# Designing a minibinder for a DUF3135 protein

The target is a DUF3135 domain-containing protein from Planctomycetota.

Target sequence: MDDQTFQARLADARRQIDTLPVEKRAGLMALLEETRQRHDELKTNFARAREAMGEWRLLMKYLIFDHEATRRERDDLRRRLNES

Starting binder: MSIIERVIRRIKRSVKEWKEELAEKIARIINDDGNPFSPEEKKIVLRILEILKELYDEFVEELVGELLD

Folding the sequences together gives this model.
Amino acid sequence: MDDQTFQARLADARRQIDTLPVEKRAGLMALLEETRQRHDELKTNFARAREAMGEWRLLMKYLIFDHEATRRERDDLRRRLNES
Amino acid sequence: MSIIERVIRRIKRSVKEWKEELAEKIARIINDDGNPFSPEEKKIVLRILEILKELYDEFVEELVGELLD
């Protein structure tokens, strides 16, 4: 759902609230604001999670590659020692 | 289970909990004896609840779609 559709749906909910007596609106307006805040928080947390997962995947590739290079060096050294 | 699958499950769980919390808050608003709502006003509040529940469900679809990109 794009931002325009989200705002249109919130505006629709707001119009429903505006049909109520003024003294009955505050609790419902708070729920609308909470919904908007939850949407923003989820988008922000998701963007951070995507960045962390990308960095984590890169780090894991480095660790696996570095482990393979070290394993080859260790095996090569072991072979040379046995040949002596 | 992959990190992506864990993130998706966490998003779905959070949204489910938020929808339950929303319904409880709506119930407290319309059942408050100190601030009674008419049957017509309750219909309006329930319509608002349906709109908000739909928004929460769309949060899940939006973010899952972006994770799979």

All structures and changes in binding here are computed predictions, not measurements.

## Along the two binder helices

Q: Binder I44 touches target Q16 and L20, and binder L55 touches target M1, F6, R9 and L10. Do mutations I44→T and L55→T hurt predicted binding?

A: No, it is essentially unchanged. T44 keeps both partners and T55 only F6, so these smaller side chains seem tolerated. The starting binder remains the parent, the best design so far, which only an improvement replaces.

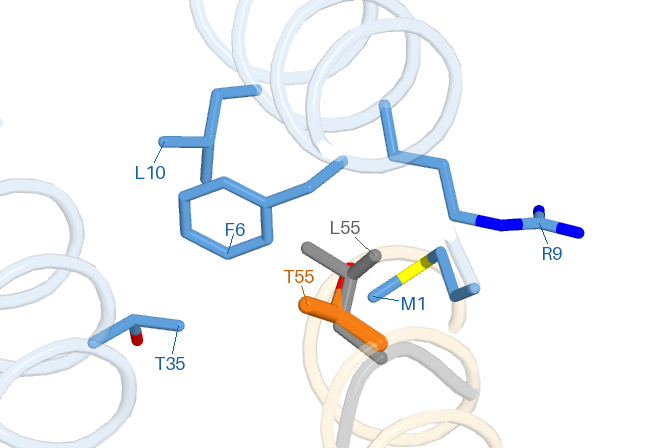
L55→T near target M1, F6, R9, L10 and T35, with the old side chain gray, the new one orange and target residues blue. Only one of the repeated predictions is pictured each time, with dashes for its possible hydrogen bonds; the discussion ignores those that don't recur across predictions.

Q: Binder I4 touches target M53, while binder K25 lies against target L31 and forms a salt bridge with E34. Up, down or flat: how do I4→V and K25→R affect predicted binding?

A: Flat. Both conservative mutations preserve these contacts.

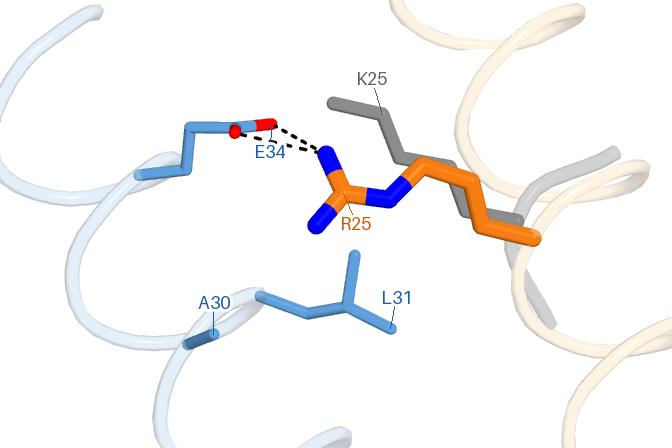
K25→R beside target A30, L31 and E34.

Q: Binder W18 rests on target R38 and L42, and binder E66 on target F46. With W18→Q and E66→W, is the variant predicted to out-bind the parent?

A: No, it falls far short. W66 keeps target F46 and adds R50, but Q18 only grazes R38 and leaves L42. Losing the broad aromatic surface at 18 may be costly, though W66 could also contribute.

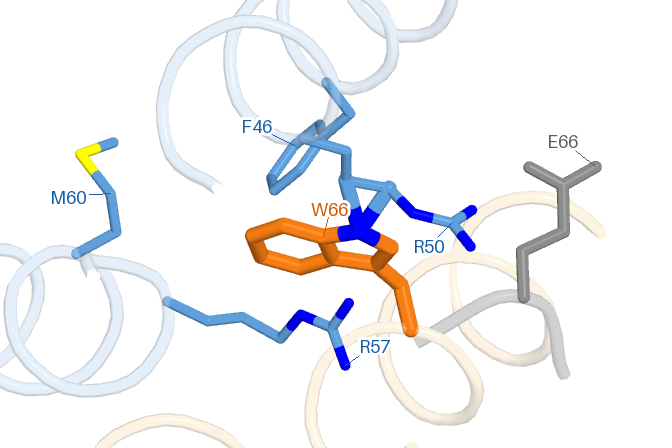
E66→W near target F46, R50, R57 and M60.

Q: Binder I48 touches target Q16 and I17, and binder F59 touches target M1, F6, H39 and L42. Say we introduce I48→L and F59→Y. Predicted gain, loss or no real change?

A: Loss. L48 now meets target A13, I17 and L28, while Y59 meets H39, L42 and K43. Leucine's different branching or tyrosine's added hydroxyl may fit poorly.

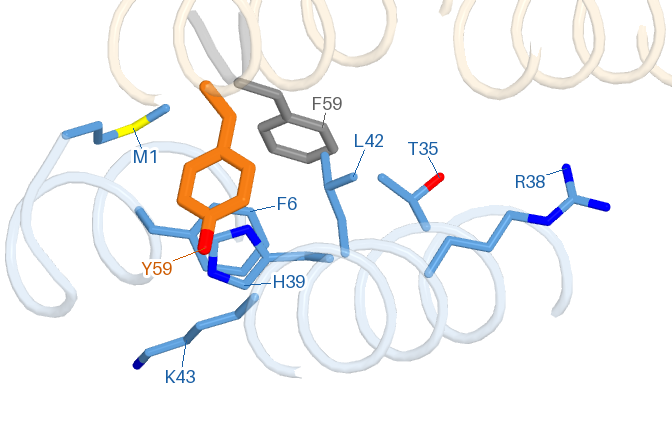
F59→Y among target M1, F6, R38, H39, L42 and K43.

Q: Binder I29 touches target G27, and binder V45 touches target L28. Which way does predicted affinity move with I29→F and V45→S?

A: It stays put. F29 covers target G27, L28 and L31, perhaps compensating for S45, which hardly reaches L28.

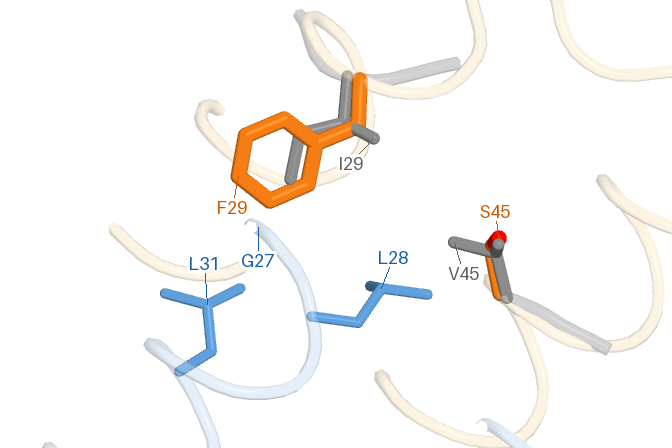
I29→F and V45→S near target G27, L28 and L31, with the old binder overlaid on the new pose.

Q: Binder W18 covers target R38 and L42, and binder I29 meets target G27. Do W18→Y and I29→S hurt predicted binding?

A: Yes, they do. Y18 keeps both partners with a smaller ring, and S29 makes no lasting contact. Less nonpolar surface at either position could explain the decline.

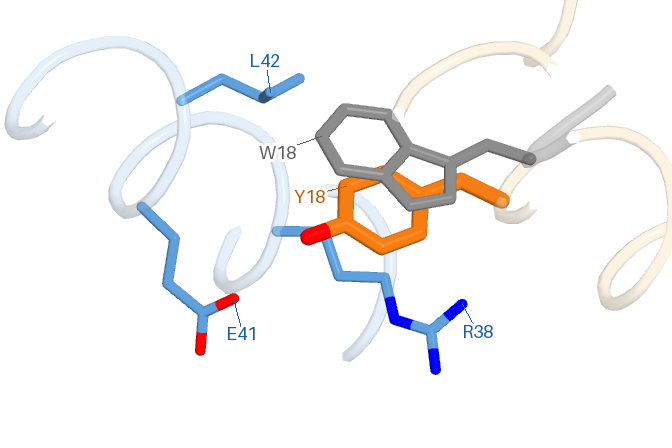
W18→Y beside target R38, E41 and L42.

## The loop, the helix flanks and the target's N-terminus

Q: Binder loop residue D33 has no steady partner, while binder F59 touches target M1, F6, H39 and L42. Do D33→E and F59→V send predicted binding up, down or leave it flat?

A: Flat. E33 also lacks a partner, and V59 retains only target H39. An aromatic ring at 59 appears dispensable.

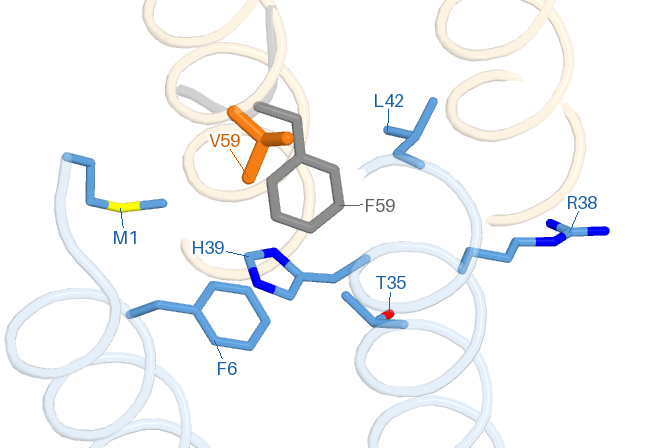
F59→V among target M1, F6, H39 and L42.

Q: Binder E41 touches target L20 and forms a salt bridge with K24, while binder E62 grazes target M1. Can E41→L with E62→H beat the parent's predicted binding?

A: No, it falls short. L41 touches target L20, P21 and K24, and H62 hydrogen-bonds to the M1 backbone. These contacts may not repay the lost salt bridge.

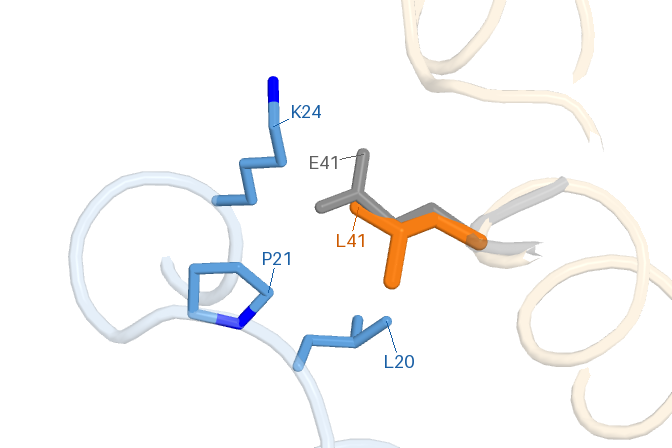
E41→L beside target L20, P21 and K24.

Q: Binder K25 contacts target L31 and E34, and binder E62 skims target M1. Suppose we make K25→N and E62→Q. Predicted gain, loss or no real change?

A: No real change. N25 keeps target L31 but loses the E34 salt bridge, while Q62 rests against target M1 and hydrogen-bonds to its backbone. Either that bridge matters little or Q62 offsets its loss.

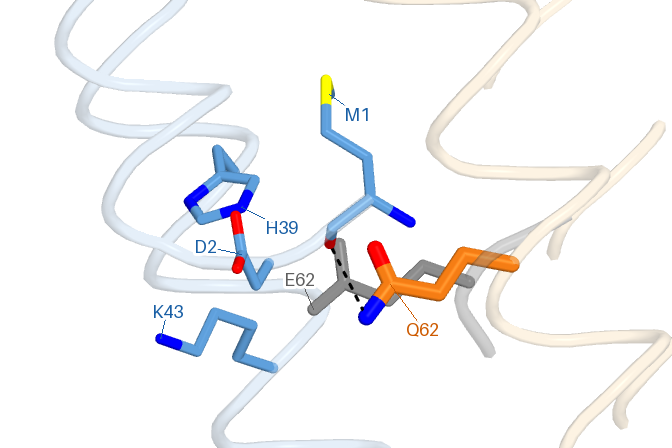
E62→Q near target M1, D2, H39 and K43.

Q: Binder V15 brushes target L42, and binder F59 touches target M1, F6, H39 and L42. Where does predicted affinity go with V15→E and F59→M?

A: Nowhere. E15 has no steady partner, while M59 keeps all but target M1. Flexible, nonpolar methionine seems an adequate substitute for the ring.

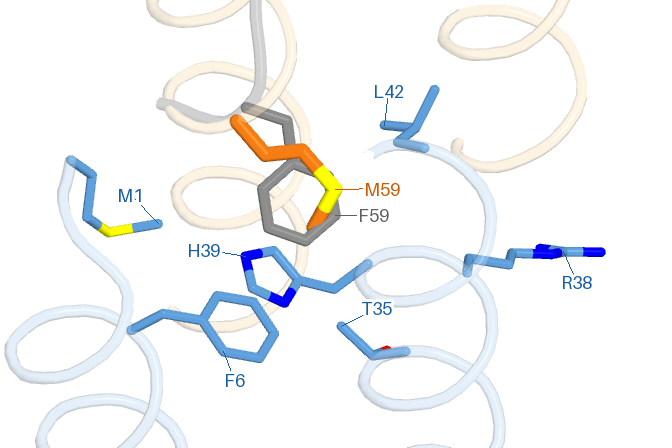
F59→M among target M1, F6, H39 and L42.

## The helix 2 face and its neighbours

Q: Binder I3 touches target M53 and W56, and binder I48 touches target Q16 and I17. Do I3→P and I48→V hurt predicted binding?

A: No, they help, and this variant becomes the parent. P3 makes no lasting contact, V48 keeps both partners, and binder L52 gains target L31. The smaller valine may let helix 2 settle better, but its effect cannot be separated from proline's.

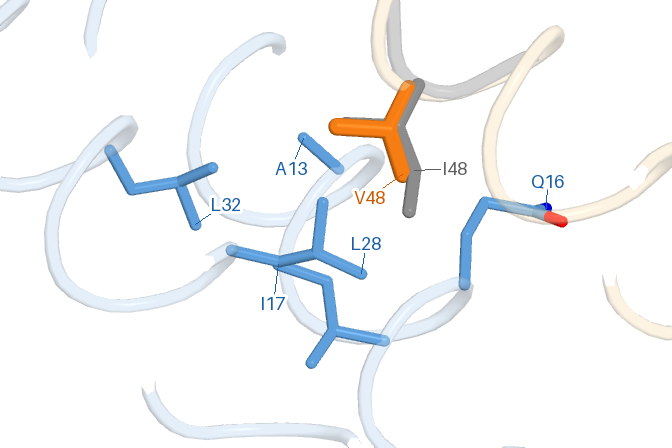
I48→V among target A13, Q16, I17, L28 and L32.

Q: In this parent, binder L52 touches target L31, L32 and T35, and binder E62 hydrogen-bonds to target H39. Up, down or flat for predicted binding with L52→M and E62→A?

A: Down. M52 loses target T35, and A62 gives up the hydrogen bond, only grazing target M1. Either loss could matter.

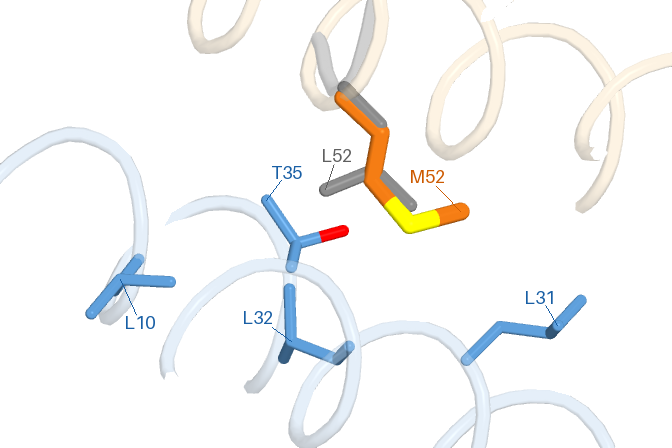
L52→M near target L10, L31, L32 and T35.

Q: Binder K25 contacts target L31 and E34, and binder L55 sits among target M1, F6, R9, L10 and T35. Is the variant with K25→H and L55→K predicted to out-bind the parent?

A: No, it falls far short. H25 loses the salt bridge to target E34, and K55 leaves target L10 and T35 while bringing positive charge near R9. Since the N25 and T55 variants held level, charge in this largely nonpolar pocket is the likelier cause.

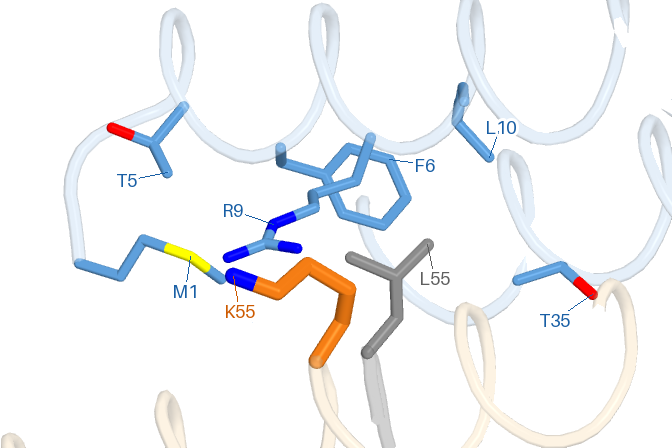
L55→K among target M1, F6, R9, L10 and T35.

Q: Binder I51 touches target R9, D12 and A13, and binder L63 touches target L42 and F46. Say we build in I51→F and L63→M. Predicted gain, loss or no real change?

A: A large loss. F51 keeps its partners, but M63 leaves target L42. Binder L52 and L55 also lose target L31 and L10, respectively. The bulky ring may disturb helix 2's seating, though neither mutation is tested alone.

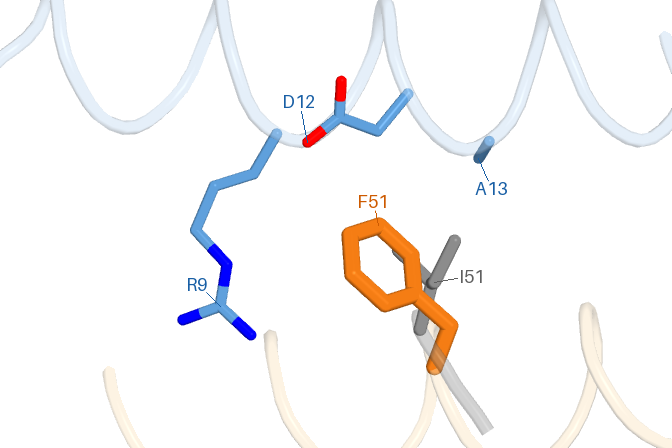
I51→F beside target R9, D12 and A13.

Q: Binder I26 touches target L31, and binder L52 touches target L31, L32 and T35. Which direction does predicted affinity take with I26→L and L52→F?

A: Downward. L26 keeps its partner, but F52 loses target T35, just as M52 did, and binder V45 leaves target L28. Leucine's shape may suit position 52 best.

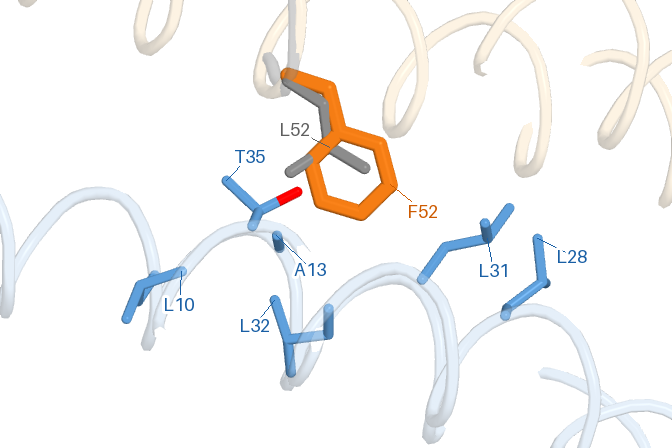
L52→F among target L28, L31, L32 and T35.

## Around the target's H39, K43 and F46

Q: Binder F59 touches target F6, H39 and L42, and binder E66 touches target F46. Do F59→L and E66→K hurt predicted binding?

A: No, they help, and both pass into the new parent. L59 meets target H39, L42 and K43, K66 stays on F46, and binder E62 gains a salt bridge to K43. That bridge may contribute, but neither mutation can take the credit alone.

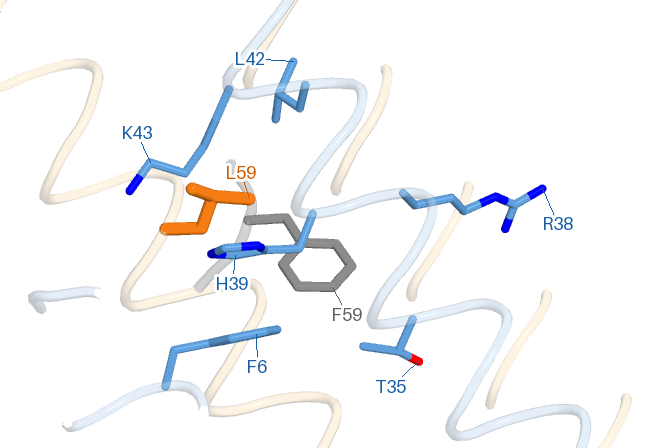
F59→L among target F6, H39, L42 and K43.

Q: Binder R6 has no steady partner, while binder E62 now pairs with target K43. Up, down or flat: what do R6→D and E62→L do to predicted binding?

A: Down. D6 also lacks a partner, and L62 only brushes target M1. Losing the salt bridge is a plausible cause, although aspartate could also destabilize helix 1.

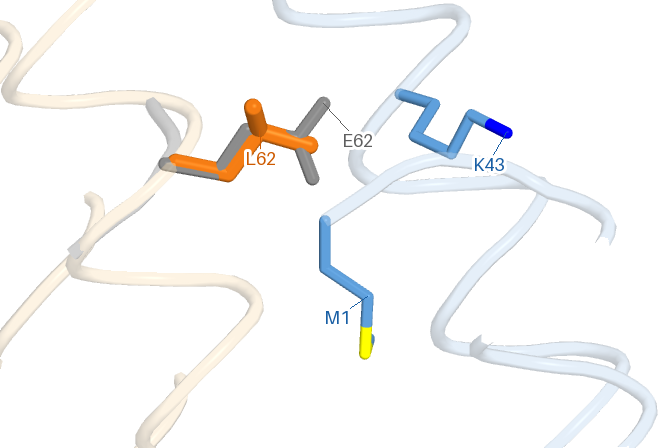
E62→L near target M1 and K43.

## What the target wants

The best design overall carries I3→P, I48→V, F59→L and E66→K, and is predicted to bind better than the starting binder.

Final binder: MSPIERVIRRIKRSVKEWKEELAEKIARIINDDGNPFSPEEKKIVLRVLEILKELYDELVEELVGKLLD

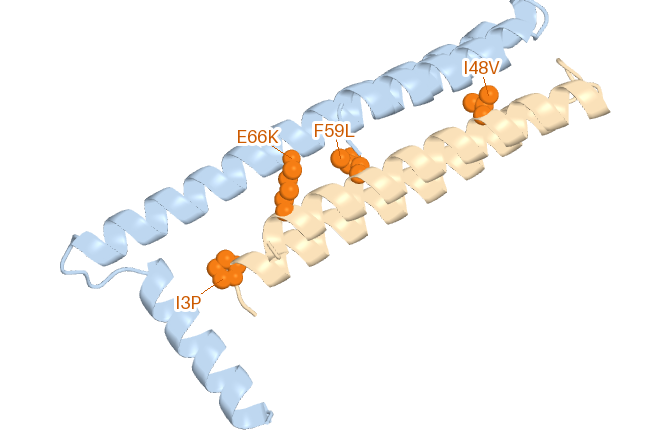
The final complex, with the target pale blue, the binder pale orange and side chains that differ from the start as orange spheres.

The predictions favor a stripe of modestly sized aliphatic side chains along binder helix 2. Binder V48 meets target Q16 and I17, I51 meets target A13, and L52 meets target L32 and T35. Binder L55 fills the pocket at target F6 and L10, while binder L59 and L63 cover target L42. On helix 1, they favor the large ring of binder W18 over target R38 and L42, and a nonpolar residue at 29 against target G27.

Around this core, the models favor acidic binder residues E41 and E62, paired with target K24 and K43. Binder positions 4, 25, 33 and 44 appear more forgiving.

Because the mutations come in pairs, the cautions are inferences. The predictions argue against positive charge at binder position 55, aromatic bulk at 51 or 52, a smaller side chain at 18, and nonpolar replacements for the glutamates at 41 and 62.